The target is a DUF4296 domain-containing protein from Spirosomataceae, possibly a single domain of it. The site is mostly helical and rich in acidic residues and lysines, with a few nonpolar side chains among them.

Target sequence: MIRQLAIWLCLGLLLMQCTSGGSAELGAEPDNLVDEDKMVDILTETHLSESRIARLAIGSADTSALLFKRLHTQTLKKFDVDTASYSQSFVYYSAHPDKLAKIYEEVVDKLKAIEKEKAAKAGKQKILKPQ

Starting nanobody (VHH): QVQLQESGGGLVQAGGSLRLSCAASGRSSLLSVMGWFRQAPGKEREFVAAISRSGSSTKYVDSVKGRFTISRDNSKNTVYLEMNSLKPEDTAVYYCGATYDPSAFDYLLEGAGYWGQGTQVTVSS

Predicted complex (target, then binder):
């Protein structure tokens, strides 16, 4: 779980290369900024997709990568966000470490809460419905 | 962990209005979807309305479209249902439901992990 958040951080840092050295350009808010709450929800669903693929135990890394790319594209489409807006927003938040840290903290907290919620529901179904 | 408390129910004449509130407490700031449901006497619980965490996505059952408005105030972790042009068939116990799972927006009745105790709405003819 946390390694995928680190991968997204590293990708965002690579996109911050400055040919002119203007730090104000890196900190500038893009026109199509994805707000923090929507970023949390996109990242949460992205991680859920990674977890689902891992549970499928697909024997091909190339097949797993293609499936992830498709699911991520569907996630962005669900939130009405194009790839450019998402990438530009990630770069913006990466240039604002306090905002990015808050986003990732909320993603981790939400993933933990979803896991607990699902475990509690599974336990109730096991008790209430004979197998 | 998360507690939901509905309020604002009561007795109202047909054509009247009510505003329901659902206050979320505990670790509620991260709830991805909240919504309203109702259960009339002798009927199953049915979906009424849902709202995303940002407030940008809303969904309503057809029978309430144009009459009911769902909204939320994230500073108070509270969701509202403004009910206008009430009809006797709107009489039910109204429940607040919620989940952390953003993928449950389209199936909140099945996907909700947290429920309130309900508030009675009675619309007299």
């Amino acid at each position: 779980m946390i390694r995928q958040l680190a991968i997204w951080l590293c990708l965002g840092l690579l996109l911050m290369q400055c040919t002119s050295g203007g730090s104000a350009e890196l900190g500038a808010e893009p026109d199509n900024l994805v707000d923090e709450d929507k970023m949390v929800d996109i990242l949460t669903e992205t991680h859920l997709s990674e977890s689902r693929i891992a549970r499928l135990a697909i024997g091909s890394a190339d097949t797993s990568a293609l499936l992830f790319k498709r699911l991520h594209t569907q996630t962005l489409k669900k939130f009405d966000v194009d790839t450019a807006s998402y990438s530009q927003s990630f770069v913006y938040y990466s240039a604002h470490p306090d905002k990015l840290a808050k986003i990732y903290e909320e993603v981790v907290d939400k993933l933990k809460a979803i896991e607990k919620e699902k475990a509690a529901k599974a336990g109730k179904q096991k008790i209430l419905k004979p197998q | 962990q998360v507690q939901l408390q509905e309020s604002g129910g009561g007795l109202v004449q047909a054509g009247g209005s009510l505003r329901l509130s659902c206050a979320a407490s505990g670790r509620s700031s991260l709830l991805s979807v909240m919504g309203w449901f109702r259960q009339a006497p002798g009927k199953e619980r049915e979906f009424v309305a849902a709202i995303s965490r940002s407030g940008s996505s809303t969904k309503y059952v057809d029978s309430v479209k144009g009459r009911f408005t769902i909204s939320r105030d994230n500073s108070k972790n509270t969701v509202y249902l403004e009910m206008n042009s009430l009809k006797p068939e709107d009489t039910a116990v109204y429940y607040c439901g919620a989940t952390y799972d953003p993928s449950a927006f389209d199936y909140l009745l099945e996907g909700a992990g947290y429920w309130g105790q309900g508030t009675q709405v009675t619309v007299s003819s």

All structures and binding effects described here are computed, not measured. Numbering is sequential along each chain and follows no antibody scheme. Residues belong to the nanobody unless identified as the target's.

## Mutant 1

T to H at position 99, in CDR3, is predicted to be harmful. T99 hydrogen-bonds to target E117, whereas the mutant cannot be placed reliably on the target. The bulkier ring may not fit where the small hydroxyl does. The starting design remains the current lead.

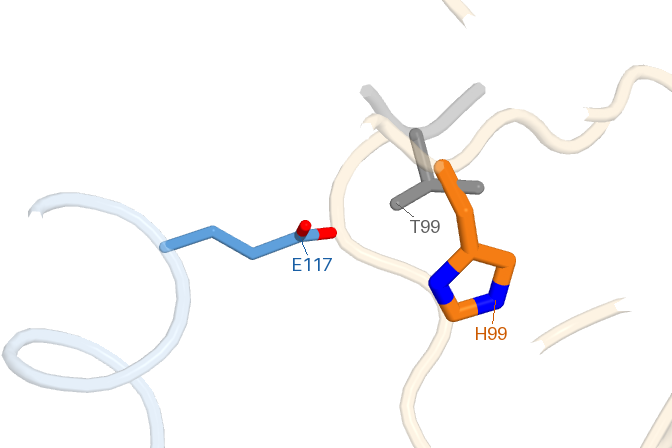
T to H at position 99 beside target E117, with the old side chain gray, the new one orange and target residues blue. In every panel, a dashed line is a polar contact in that particular model; the discussion ignores those that don't recur across predictions.

## Mutant 2

V to I at position 33 (CDR1) with D to N at position 101 (CDR3) comes out behind in the prediction and is dropped. V33 has no stable contact, while D101 lies against target I114 and forms a salt bridge with target K118. Neutralizing that charge may explain the uncertain binding mode, but neither mutation is tested alone.

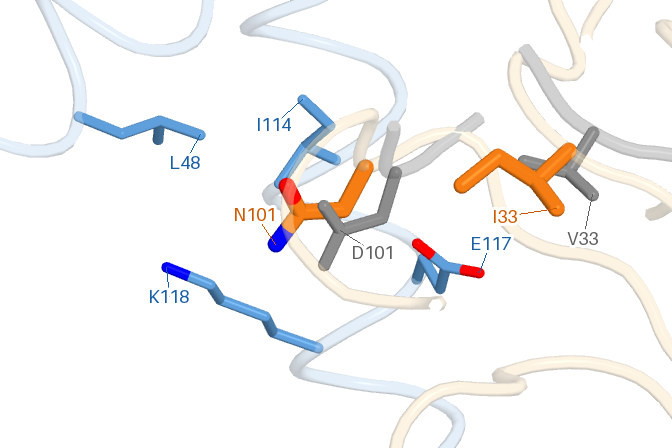
D to N at position 101 and V to I at position 33, with target I114 and K118.

## Mutant 3

With P to S at position 102, in CDR3, predicted affinity increases. Proline rests against target T44; serine instead hydrogen-bonds to target E45 and K78, a plausible source of the gain. R53 also gains a hydrogen bond to the backbone of target D37. This mutant becomes the current lead.

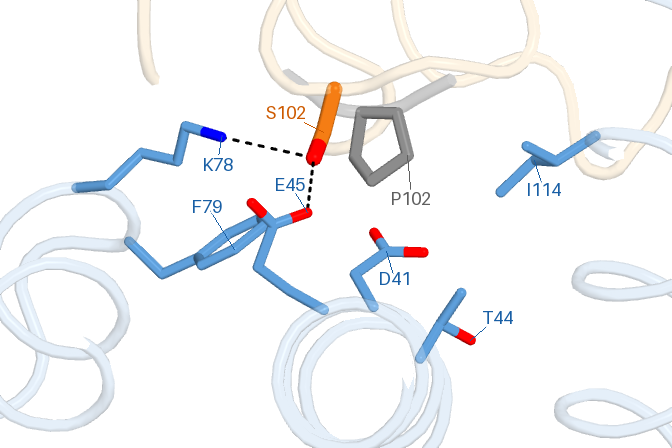
P to S at position 102, with target T44, E45 and K78.

## Mutant 4

T to K at position 99 and G to D at position 113, both in CDR3, bring a large predicted loss and are discarded. T99 and the G113 backbone both hydrogen-bond to target E117. No dependable complex emerges, perhaps because lysine crowds that glutamate or aspartate repels it.

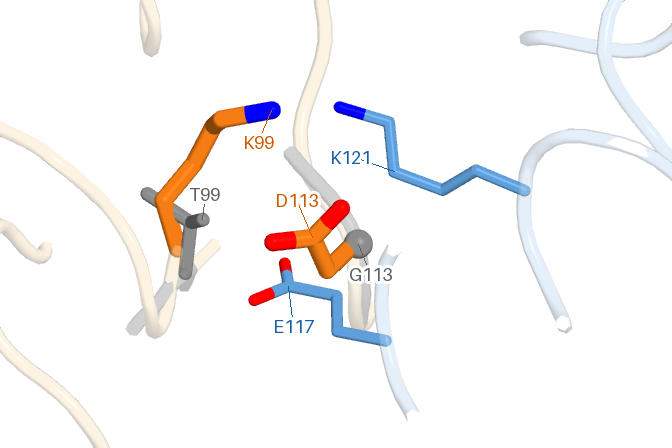
T to K at position 99 and G to D at position 113, overlaid on the earlier pose near target E117 and K121.

## Mutant 5

R to Y at position 53 (CDR2) with S to F at position 103 (CDR3) is predicted to be very harmful and is not kept. R53 forms salt bridges with target D37 and D41, while S103 only grazes target K78. Tyrosine cannot replace that charge pairing, which may be why the docking becomes uncertain.

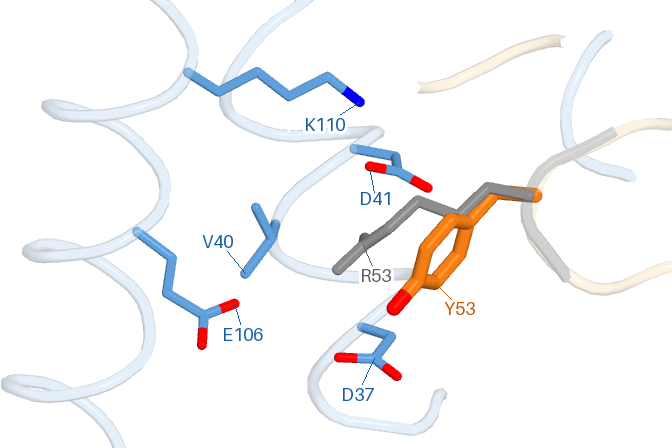
R to Y at position 53, overlaid on the earlier pose near target D37 and D41.

## Mutant 6

R to S at position 27 (CDR1) and S to N at position 103 (CDR3) yield a predicted gain and enter the current lead. Position 27 has no stable contact just before or after the change. The longer asparagine turns a marginal contact with target K78 into a hydrogen bond, making it the likelier contributor.

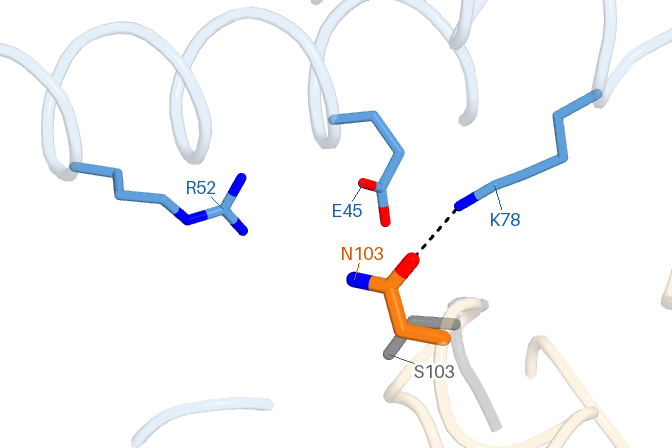
S to N at position 103, with target E45, R52 and K78.

## Mutant 7

After L to I at position 30 (CDR1) and N to D at position 103, predicted affinity decreases sharply, so the current lead stands. L30 lies against target D109 and K110, and N103 hydrogen-bonds to target K78. The mutant has no reliable placement; altered branching or an added charge near an acidic surface could be responsible.

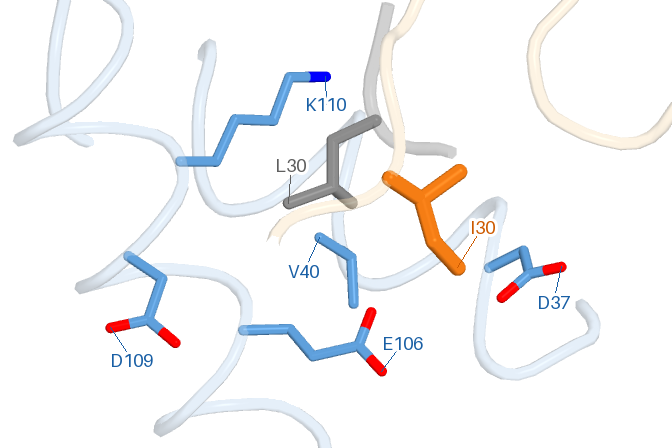
L to I at position 30, with target D109 and K110.

## Mutant 8

Combining R to K at position 53 and S to D at position 54 (CDR2) with S to T at position 102 and G to A at position 111 (CDR3) gives a large predicted loss. None is retained. At stake are R53's salt bridges, S102's hydrogen bonds and a backbone bond from G111 to target K121. Even conservative swaps alter reach and shape, but without a trustworthy complex the cause is unresolved.

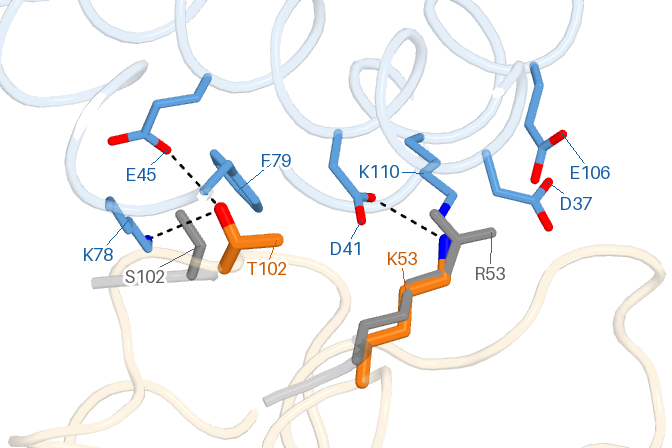
R to K at position 53 and S to T at position 102, with target D37, D41, E45 and K78.

## Mutant 9

Y to S at position 100 with S to A at position 102, both in CDR3, comes out far behind in the prediction and is set aside. Y100 covers target A113 and I114, a nonpolar patch that serine is probably too small to shield. Alanine also lacks S102's hydrogen-bonding hydroxyl. Either could explain the unsettled binding mode.

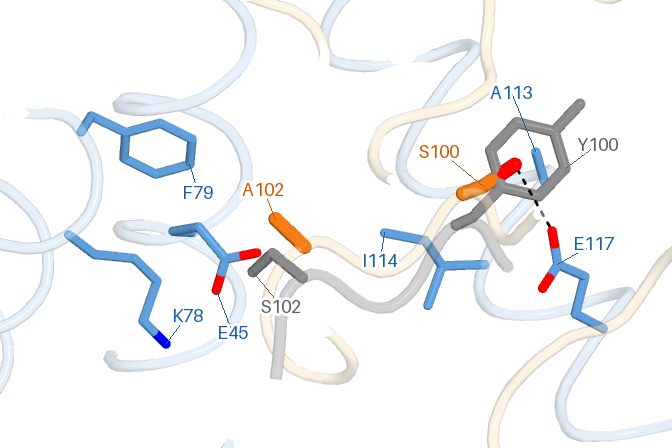
Y to S at position 100 and S to A at position 102, with target E45, K78, A113 and I114.

## Mutant 10

S to R at position 57 (CDR2), with A to P at position 98, Y to K at position 100 and Y to F at position 114 (CDR3), is predicted to be very harmful. The mutant does not dock convincingly and is dropped. S57 and A98 make only glancing contacts, and Y114 leans on target E117. Losing the Y100 ring or constraining the loop with proline are plausible causes.

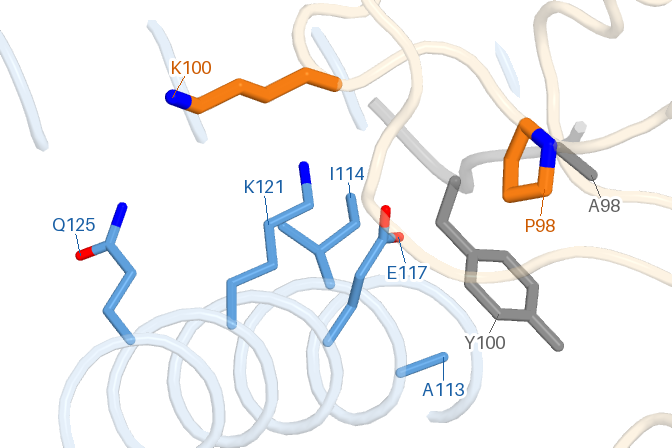
Y to K at position 100 and A to P at position 98, overlaid on the earlier pose near target A113, I114 and E117.

## Mutant 11

With S to E at position 54 and S to G at position 57, predicted affinity decreases greatly, leaving the current lead unchanged. These CDR2 serines only brush target K38 and K78, respectively, so the contacts do not explain why the mutant lacks a clear placement.

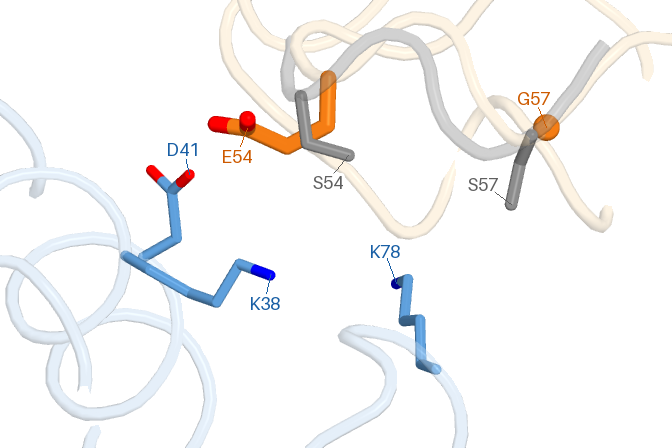
S to E at position 54 and S to G at position 57, with target K38, D41 and K78.

## Mutant 12

L to S at position 30, Y to N at position 100, D to Y at position 101 and Y to R at position 114 produce a large predicted loss and are discarded. D101 now sits near the like-charged target E45, so replacing it might ease repulsion. However, three packing side chains become more polar, which may explain why no credible complex is found.

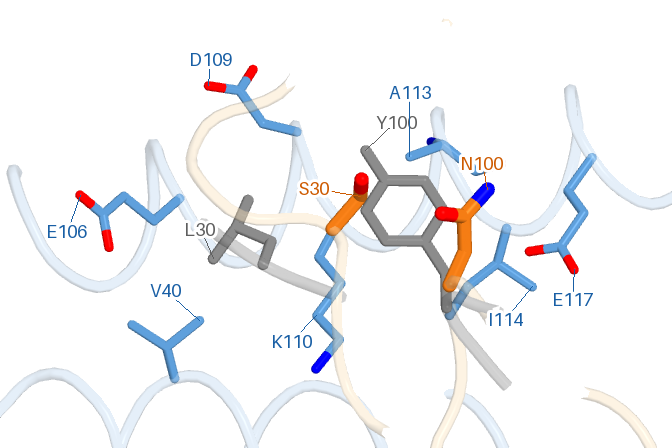
Y to N at position 100 and L to S at position 30, overlaid on the earlier pose near target K110, A113 and I114.

## Mutant 13

S to P at position 102 with Y to N at position 107, both in CDR3, comes out ahead in the prediction and becomes the current lead. Proline trades serine's hydrogen bonds for packing against target E45 and L48. Hydrogen bonds from L30 to target K110 and from N103 to target K78 also disappear, and position 107 makes no stable contact either way. Since serine was favored earlier, proline's value may depend on its neighbors, or N107 may help indirectly.

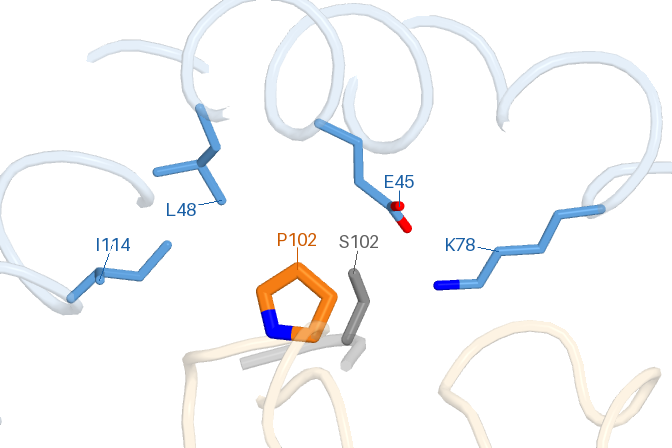
S to P at position 102, with target E45, L48 and K78.

## Mutant 14

On its own, N to S at position 103 is predicted to be very harmful, so asparagine stays. N103 only skims target L48 and R52. Yet with serine, P102 loses its packing against target E45 and L48, as does L30 against target K110, although A112 gains a backbone bond to target K121. Asparagine may therefore help position the loop.

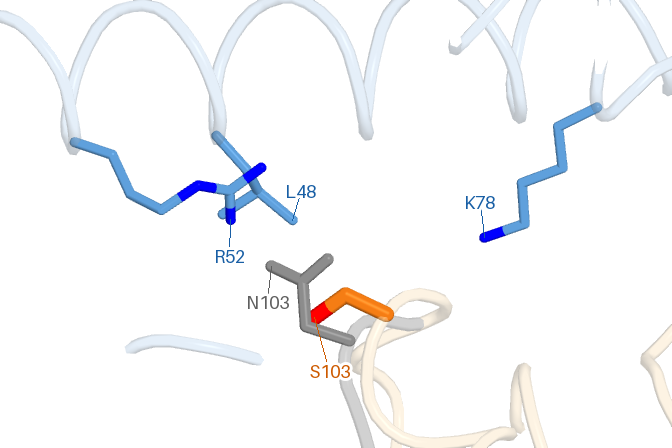
N to S at position 103, with target L48, R52 and K78.

## Mutant 15

Together, S to R at position 27, S to N at position 52, S to T at position 56 and G to A at position 113 are predicted to be helpful and join the current lead. In CDR2, T56 hydrogen-bonds to the backbone of target K78 and lies against target F79 and D80, roles that suit its hydroxyl and methyl groups. S54 and S57 gain contacts there too. Nanobody A113 meets target E117 through packing in place of glycine's backbone bond, while N52 touches the target lightly and R27 has no stable contact. The broader CDR2 interface probably contributes, though no mutation is isolated.

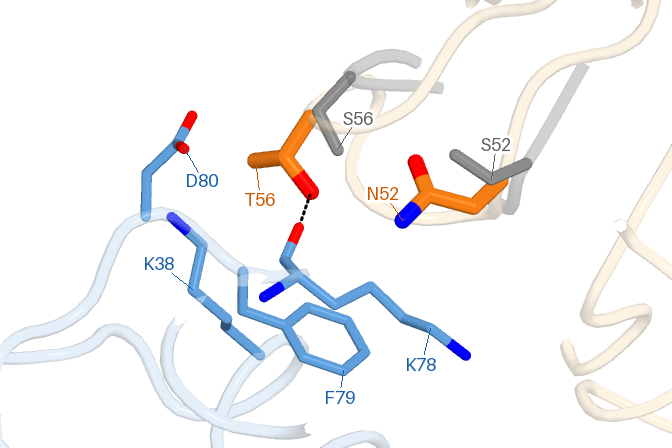
S to T at position 56 and S to N at position 52, with target K78, F79 and D80.

## Mutant 16

Y to I at position 100 with A to E at position 113 comes out far behind in the prediction and is not kept. Both original residues rest against target E117, and Y100 also covers target A113 and I114. Lost ring contact or repulsion between glutamates could explain the uncertain docking.

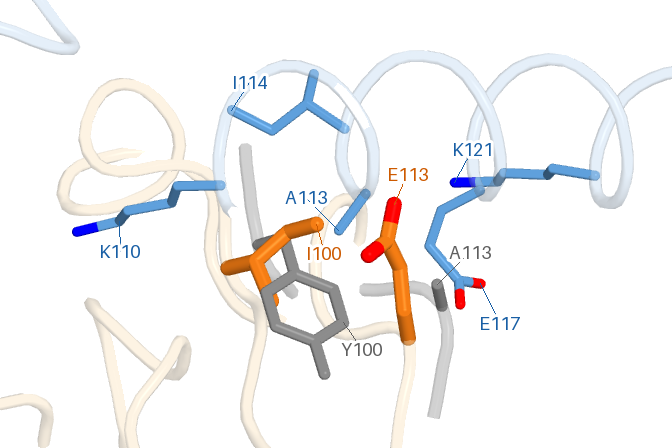
Y to I at position 100 and A to E at position 113, with target A113, I114 and E117.

## What the predictions favor

Mutant 15 is the best design overall, far ahead of the start in the prediction and with a confidently modelled interface.

Final sequence: QVQLQESGGGLVQAGGSLRLSCAASGRSSLLSVMGWFRQAPGKEREFVAAINRSGTSTKYVDSVKGRFTISRDNSKNTVYLEMNSLKPEDTAVYYCGATYDPNAFDNLLEGAAYWGQGTQVTVSS

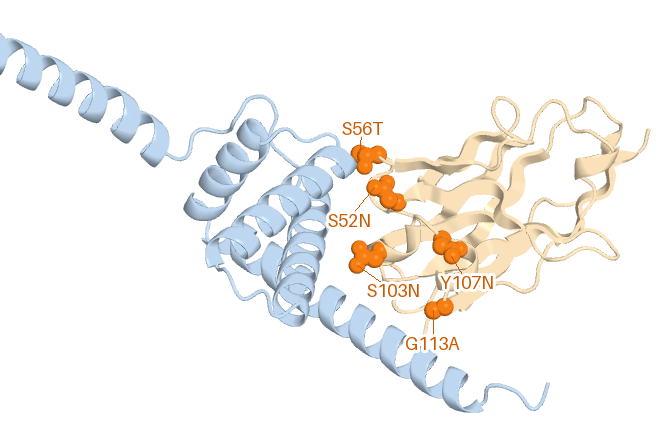
The final complex, with the target pale blue, the nanobody pale orange and side chains that differ from the start as orange spheres.

The predictions favor arginine at position 53 facing target D37 and D41, and small hydroxyl-bearing residues at 54, 56 and 57 beside target K78 to D80. L30 and S32 engage target K110. In CDR3, they favor threonine at 99 and a small residue at 113 beside target E117, tyrosine at 100 over target A113 and I114, and proline at 102 against target E45 and L48 when asparagine occupies 103.

Single mutations argue against histidine at 99 and against serine at 103 beside P102. Evidence from combined mutations is less certain, but it disfavors replacing L30, R53 or Y100 and adding acidic side chains at 54, 103 or 113.